Nanobody substitutions against a bacterial MerR-type helix-turn-helix domain

The surface this nanobody covers on its target, a bacterial HTH MerR-type domain-containing protein, has two parts: a polar, arginine-rich helical face and a neighbouring pair of largely hydrophobic strands. Nothing here is measured: the structures are predictions, and every statement about binding comes from a computed assessment of the interface.

Target sequence: MRTYSISEAARLLGVDRRTLHRWIRNKLVPEPAVQVISGVRLRFWSEADLAKLRRHKAARYWGKGKRTKTKGQRDD

Starting nanobody: QVQLQESGGGLVQAGGSLRLSCAASGRLSSDSVMGWFRQAPGKEREFVAAIELIDGLTYDADSVKGRFAISRDNAKNTVYLQMNSLKPEDTAVYYCAAGEDIVTMVTNGKVDYWGQGTQVTVSS

Predicted structure:
Amino acid sequence: MRTYSISEAARLLGVDRRTLHRWIRNKLVPEPAVQVISGVRLRFWSEADLAKLRRHKAARYWGKGKRTKTKGQRDD
Amino acid sequence: QVQLQESGGGLVQAGGSLRLSCAASGRLSSDSVMGWFRQAPGKEREFVAAIELIDGLTYDADSVKGRFAISRDNAKNTVYLQMNSLKPEDTAVYYCAAGEDIVTMVTNGKVDYWGQGTQVTVSS
Repeated sequence: MRTYSISEAARLLGVDRRTLHRWIRNKLVPEPAVQVISGVRLRFWSEADLAKLRRHKAARYWGKGKRTKTKGQRDD
Repeated sequence: QVQLQESGGGLVQAGGSLRLSCAASGRLSSDSVMGWFRQAPGKEREFVAAIELIDGLTYDADSVKGRFAISRDNAKNTVYLQMNSLKPEDTAVYYCAAGEDIVTMVTNGKVDYWGQGTQVTVSS
């Protein structure tokens, strides 16, 4: 099953990594699963999780009161 | 095209501290990862710590957690490894490394640029 690091997710979504960490801390998106690899705690999202991240990003723009669907991405 | 130069290694007594520096010459992508590996005699090179250049997020191996801290100088392409509470088993050649992604760096040792290494020796 394909999994995505926080770095890969940030790149794919066009979202700052610190923004993704804020979303995790504030429980706005699923917690990425932890794997300890070579004694290092690394965090991964599944494909389904990535879809939820995309929906959260889209809802964030919509929830700011904008009437138009903005296709441009902004770093949060 | 990127060169990494380590400094700060040396001989220190157990319980002591050292600070390693790594200066990068040339251009690294803003989403690059810089970090440190080490290799003790007769052992494989192992991950120690790394920092994401875009946002400063750090990672460290459990073997050094709480004793070593990686940091960066935002004004310079320089990362530091502060090494406290040193133990004889920390004795190794320490290599600066730069790569594209923390996961592949940790899991596969995928590194685009290596430094030449600096010796750290911790005497009992």

Residues are numbered sequentially along each chain, not by an antibody scheme. At the start, CDR2 meets the target's Ser7 and Arg17 on the helices, while CDR3, the framework and the binder's Tyr59 cover the target's Ser5, Ile37, Gly39, Val40, Leu42 and Phe44. Each variant is compared with the parent, the best design so far.

The first variant combines V33I, D55S and E100D. The binder's Asp55 forms a salt bridge with the target's Arg17, while Val33 and Glu100 have no steady contact. It scores above the starting design and becomes the parent. Ile33 now packs on Arg17, the backbones of binder Asp31 and Asp100 hydrogen-bond to it, and Ser55 grazes the target's His21. This new grip may outweigh the lost salt bridge, though no single substitution can be credited.

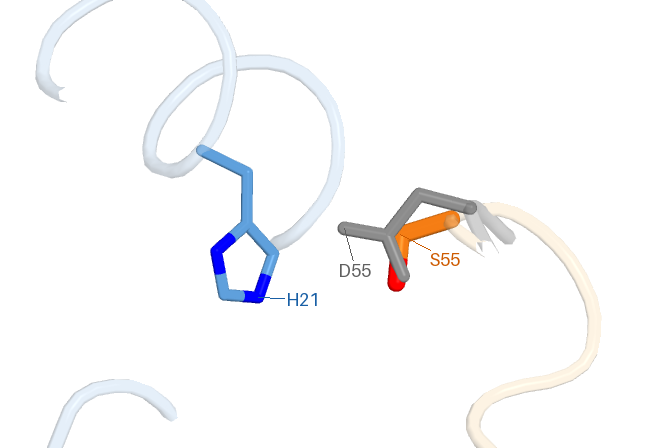
D55S near the target's His21, with the old binder overlaid on the new pose; close-ups show old side chains gray, new ones orange and target residues blue. Only one of the repeated predictions is pictured each time, with dashes for its possible hydrogen bonds; a bond that most other predictions lack is treated as absent in the text.

G109A adds a methyl group to a CDR3 glycine with no steady target contact. The calculation is essentially indifferent, and the parent stays. Alanine makes no lasting contact either.

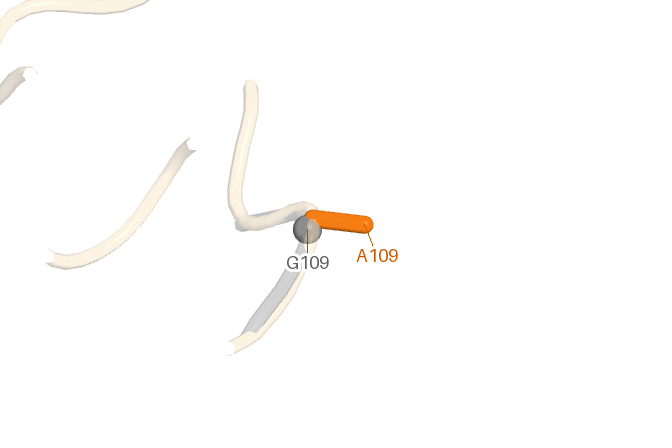
G109A, with no target residue close enough to draw.

I33L, I102V and V103D alter binder residues resting on the target's Arg17, on Leu42, and on Ser5 and Phe44, respectively. This variant is far less likely to bind, by the model, which finds no reliable pose. A carboxylate against a phenylalanine ring is plausibly costly, but the other substitutions may contribute.

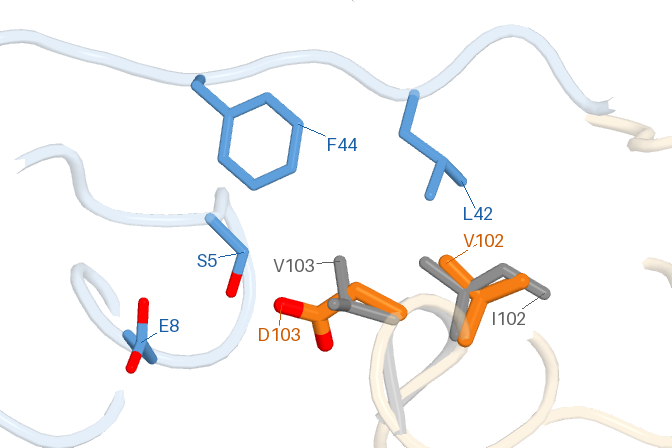
V103D and I102V overlaid on the parent's pose, near the target's Ser5, Glu8, Leu42 and Phe44.

D31Y, I54Q and S55Q come together. In the parent, Asp31 bonds through its backbone to the target's Arg17, Ile54 lies against Arg18, and Ser55 skims His21. The combination scores below the parent. The glutamines pack on Arg18 and His21, but Tyr31 has no steady contact, so the lost bond to Arg17 is one possible cause.

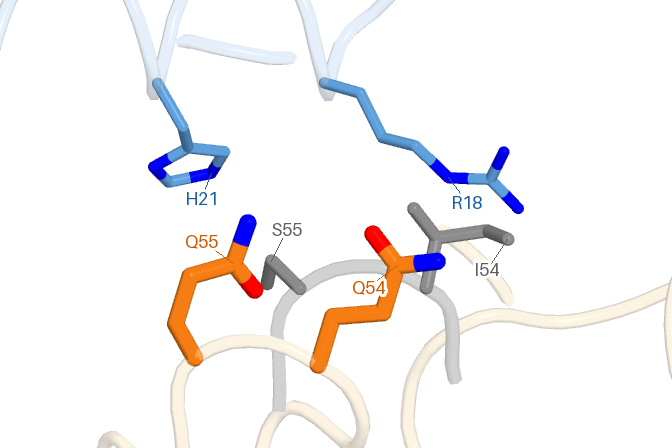
S55Q and I54Q with the target's Arg18 and His21.

D31F and I33L replace two CDR1 residues that touch the target's Arg17. The pair is expected to reduce affinity sharply, and no convincing complex emerges. Both variants carrying Leu33 lose their pose, which casts suspicion on leucine's shape, although it is never tested alone.

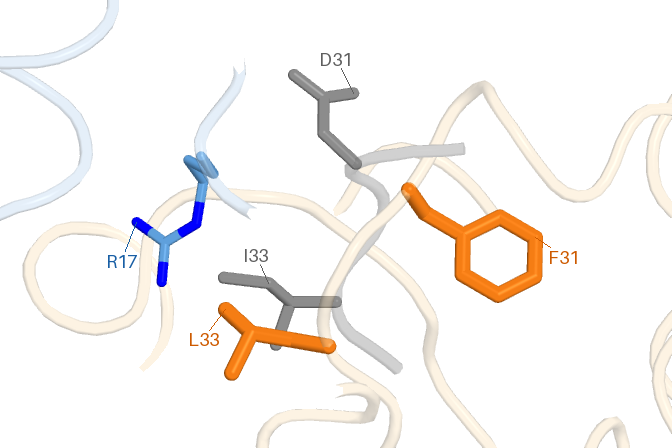
D31F and I33L beside the target's Arg17.

I102V, now by itself, shortens a CDR3 side chain lying on the target's Leu42. The calculation favors it, and it is carried forward. Val102 keeps that contact, binder Val103 joins it on Leu42, and binder Asp101 gains a hydrogen bond to the target's Ser5. The smaller residue probably lets the loop settle closer, and it is unlikely to have caused the earlier triple variant's collapse.

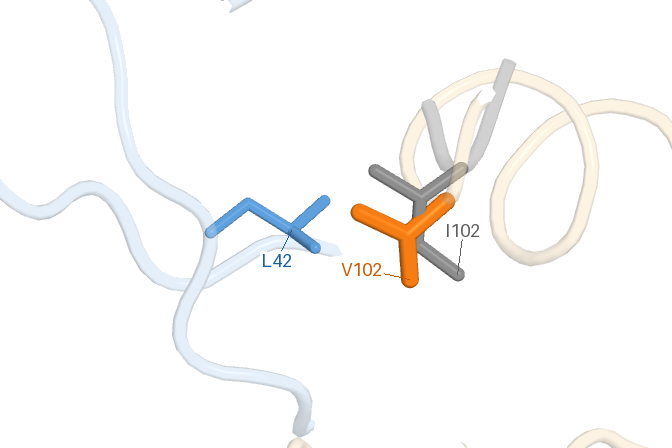
I102V against the target's Leu42.

V106N puts an amide in place of a valine nestled against the target's Val40 and Leu42. It scores far below the parent, with no dependable pose. These hydrocarbon side chains offer asparagine no hydrogen-bond partners, which likely makes it costly to bury.

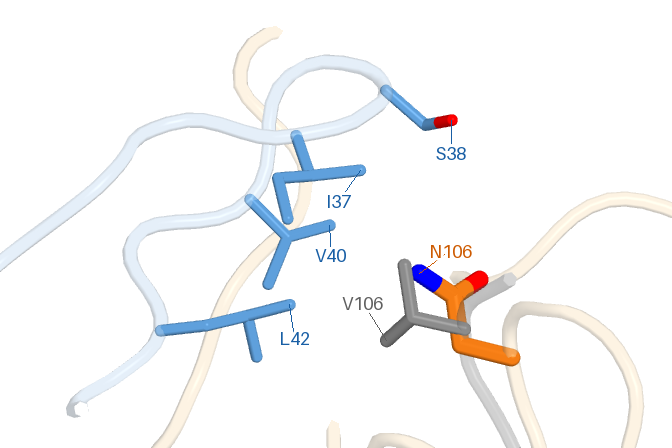
V106N overlaid on the parent's pose, near the target's Ile37, Ser38, Val40 and Leu42.

S30G, I33Q and Y59D change a serine without steady contact, the isoleucine on the target's Arg17, and the tyrosine on its Leu42. The calculation strongly disfavors the set and cannot place the nanobody with confidence. Making two packing residues more polar may be responsible, but the effects cannot be separated.

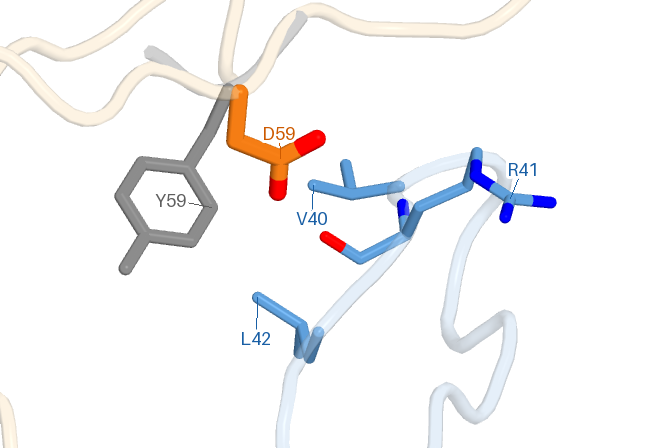
Y59D overlaid on the parent's pose, near the target's Val40, Arg41 and Leu42.

S32P changes a CDR1 serine that only brushes the target's Arg17. It is expected to enhance affinity and joins the parent. Proline itself still touches only lightly, but neighbouring Asp31 gains a salt bridge with Arg17 and a hydrogen bond to its backbone. Binder Thr107 picks up the target's Ile37, while binder Tyr59 leaves Leu42. Proline restricts the backbone and may hold Asp31 in a useful orientation.

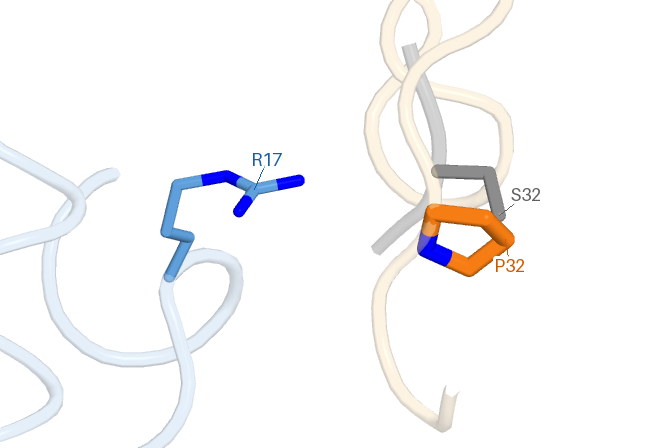
S32P next to the target's Arg17.

L57T is paired with G109A; the binder's Leu57 makes only glancing contact with the target's His21, and Gly109 has none. The variant is more likely to bind, by the model, and both substitutions are kept. Thr57 packs on His21 and hydrogen-bonds to it, and binder Ser55 now rests on the target's Arg18. Since Ala109 remains out of contact and was neutral earlier, threonine is the likelier source of the gain.

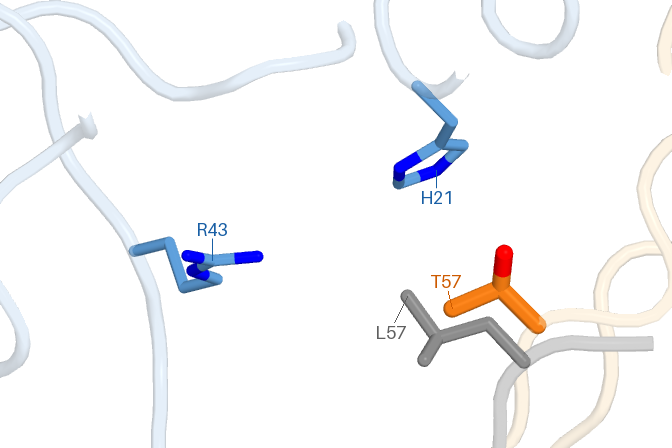
L57T with the target's His21 and Arg43.

I33F places an aromatic ring where isoleucine packs on the target's Arg17. Predicted affinity falls. Phe33 still touches Arg17, but the binder loses Glu52's packing there, Ser55's contact with Arg18 and Thr57's hydrogen bond to His21. The larger ring seems to nudge CDR2 away from the helix.

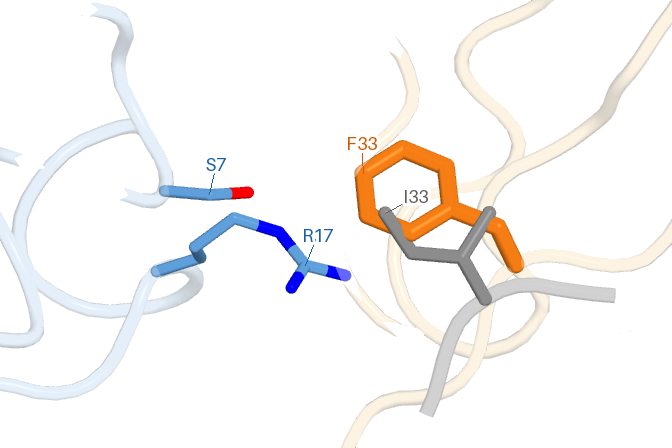
I33F with the target's Ser7 and Arg17.

V106R brings a long, charged side chain to the valine's site on the target's Val40 and Leu42. Binding becomes much less likely, by the model, and no trustworthy pose remains. Together with the asparagine result, this suggests that the patch needs a nonpolar partner.

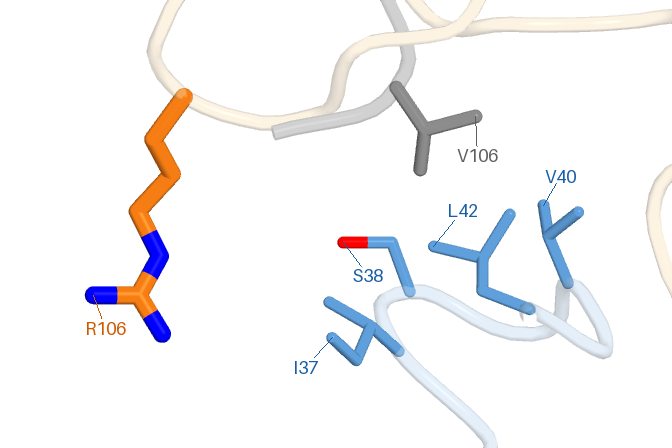
V106R overlaid on the parent's pose, near the target's Ile37, Ser38, Val40 and Leu42.

S55Q and V102M lengthen binder residues that sit on the target's Arg18 and Leu42. The result scores well below the parent. Both contacts persist and Gln55 also reaches His21, but binder Thr57 loses its hold on that histidine and binder Asp31 comes close to the target's like-charged Asp16. Extra bulk at either site could be shifting the pose.

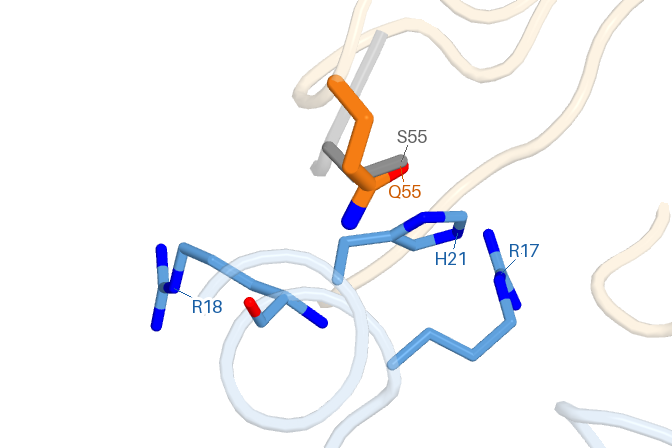
S55Q with the target's Arg17, Arg18 and His21.

D31E and D100Q replace the aspartate that salt-bridges the target's Arg17 and the one whose backbone bonds to Ser7 and Arg17. The calculation disfavors the pair. Gln100 preserves those backbone bonds, whereas Glu31 keeps hydrogen bonds but loses the salt bridge and approaches the target's Asp16. The bond from binder Thr57 to His21 also goes. The longer acid may misplace its charge, although removing the charge at position 100 could matter too.

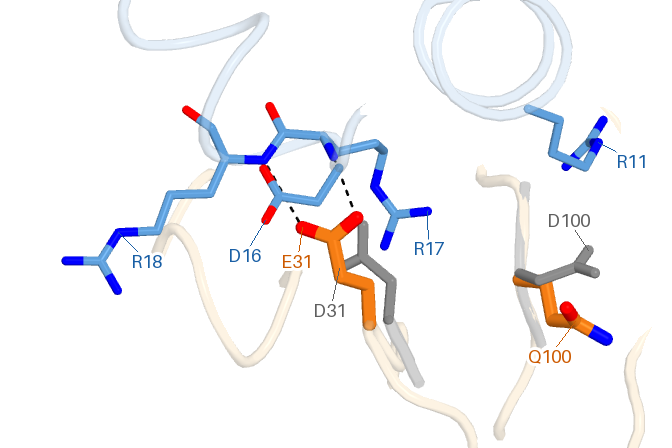
D31E and D100Q with the target's Arg11, Asp16, Arg17 and Arg18.

D100N and D101Q neutralize adjacent CDR3 acids. Asp100 makes the backbone bonds just described, while Asp101 bonds to the target's Ser5, packs on Ser7 and salt-bridges Arg11. A large drop in affinity is predicted. Asn100 keeps only the Arg17 bond, Gln101 touches Arg11 without a salt bridge, and binder Val102, Val103 and Thr107 each lose a contact. Negative charge here probably helps anchor the whole loop to this basic face.

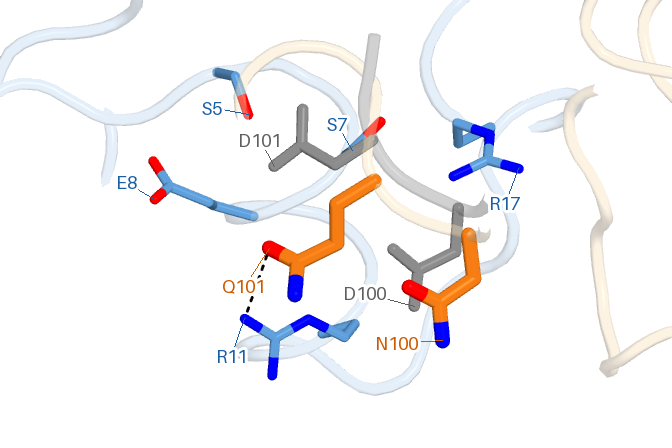
D101Q and D100N with the target's Ser5, Ser7, Glu8, Arg11 and Arg17.

Y59W enlarges a tyrosine that by now only skirts the target's His21 and Arg41. This variant scores below the parent. Trp59 packs on the target's Val40, but binder Thr57 leaves His21 and Ser55 leaves Arg18. The new contact apparently does not repay the disturbance to CDR2.

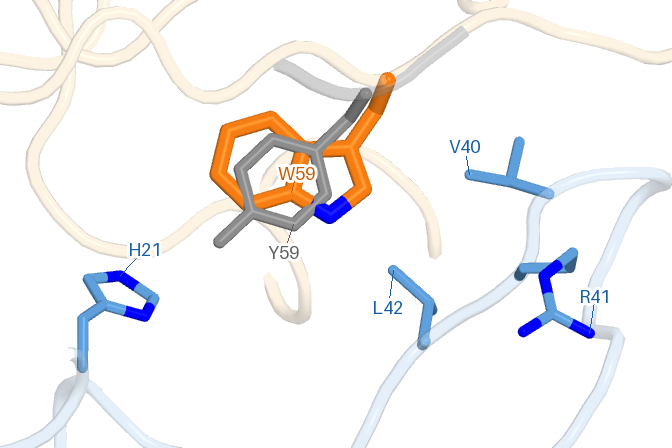
Y59W with the target's His21, Val40, Arg41 and Leu42.

D100E lengthens the acid whose backbone bonds to the target's Ser7 and Arg17. It scores about level with the parent, which is retained. Glu100 makes the same bonds, as might be expected when the main chain supplies them and the charge is unchanged.

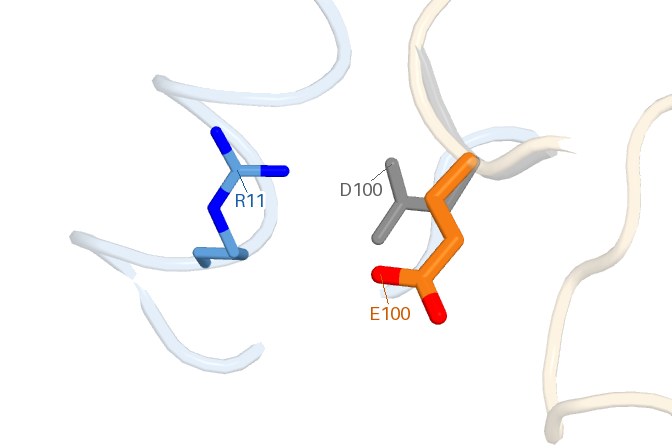
D100E near the target's Arg11.

The best design overall carries S32P, V33I, D55S, L57T, E100D, I102V and G109A. It scores far above the starting nanobody, and its interface is predicted with confidence.

Final sequence: QVQLQESGGGLVQAGGSLRLSCAASGRLSSDPIMGWFRQAPGKEREFVAAIELISGTTYDADSVKGRFAISRDNAKNTVYLQMNSLKPEDTAVYYCAAGDDVVTMVTNAKVDYWGQGTQVTVSS

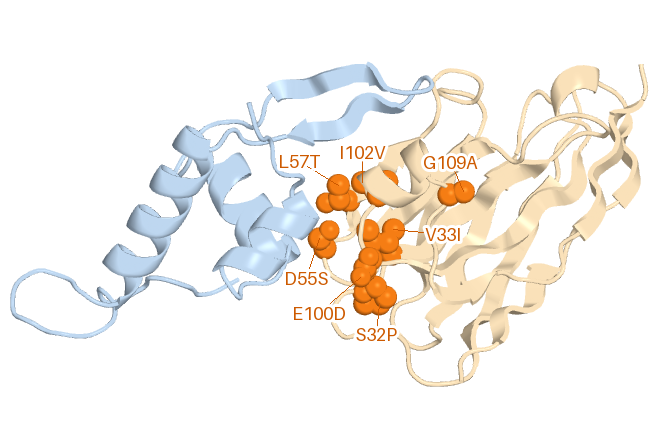
The final complex, with the target pale blue, the binder pale orange and side chains that differ from the start as orange spheres.

The predictions favor a binder that meets the target's helices with well-placed acids. The target's Arg17 is the hub, held by salt bridges from binder Asp31 and Glu52, packing from Ile33 and a backbone bond from position 100, where either acid serves. Proline at binder position 32 appears to support this arrangement. Binder Asp101 pairs with the target's Arg11, Ile54 and Ser55 cover Arg18, and Thr57 offers His21 a small hydrogen-bonding partner.

On the target's strands, the calculation favors compact nonpolar side chains: binder valines at 102, 103 and 106 over Val40, Leu42 and Phe44. Binder Phe47, Asp62 and Thr107 also touch this region but are never varied. The clearest things to avoid are polar or charged residues at binder position 106 and larger rings at 33 or 59. Evidence from combined substitutions also warns against Leu33, Asp103, Gln55, replacing Asp31, and neutralizing the acids at 100 and 101.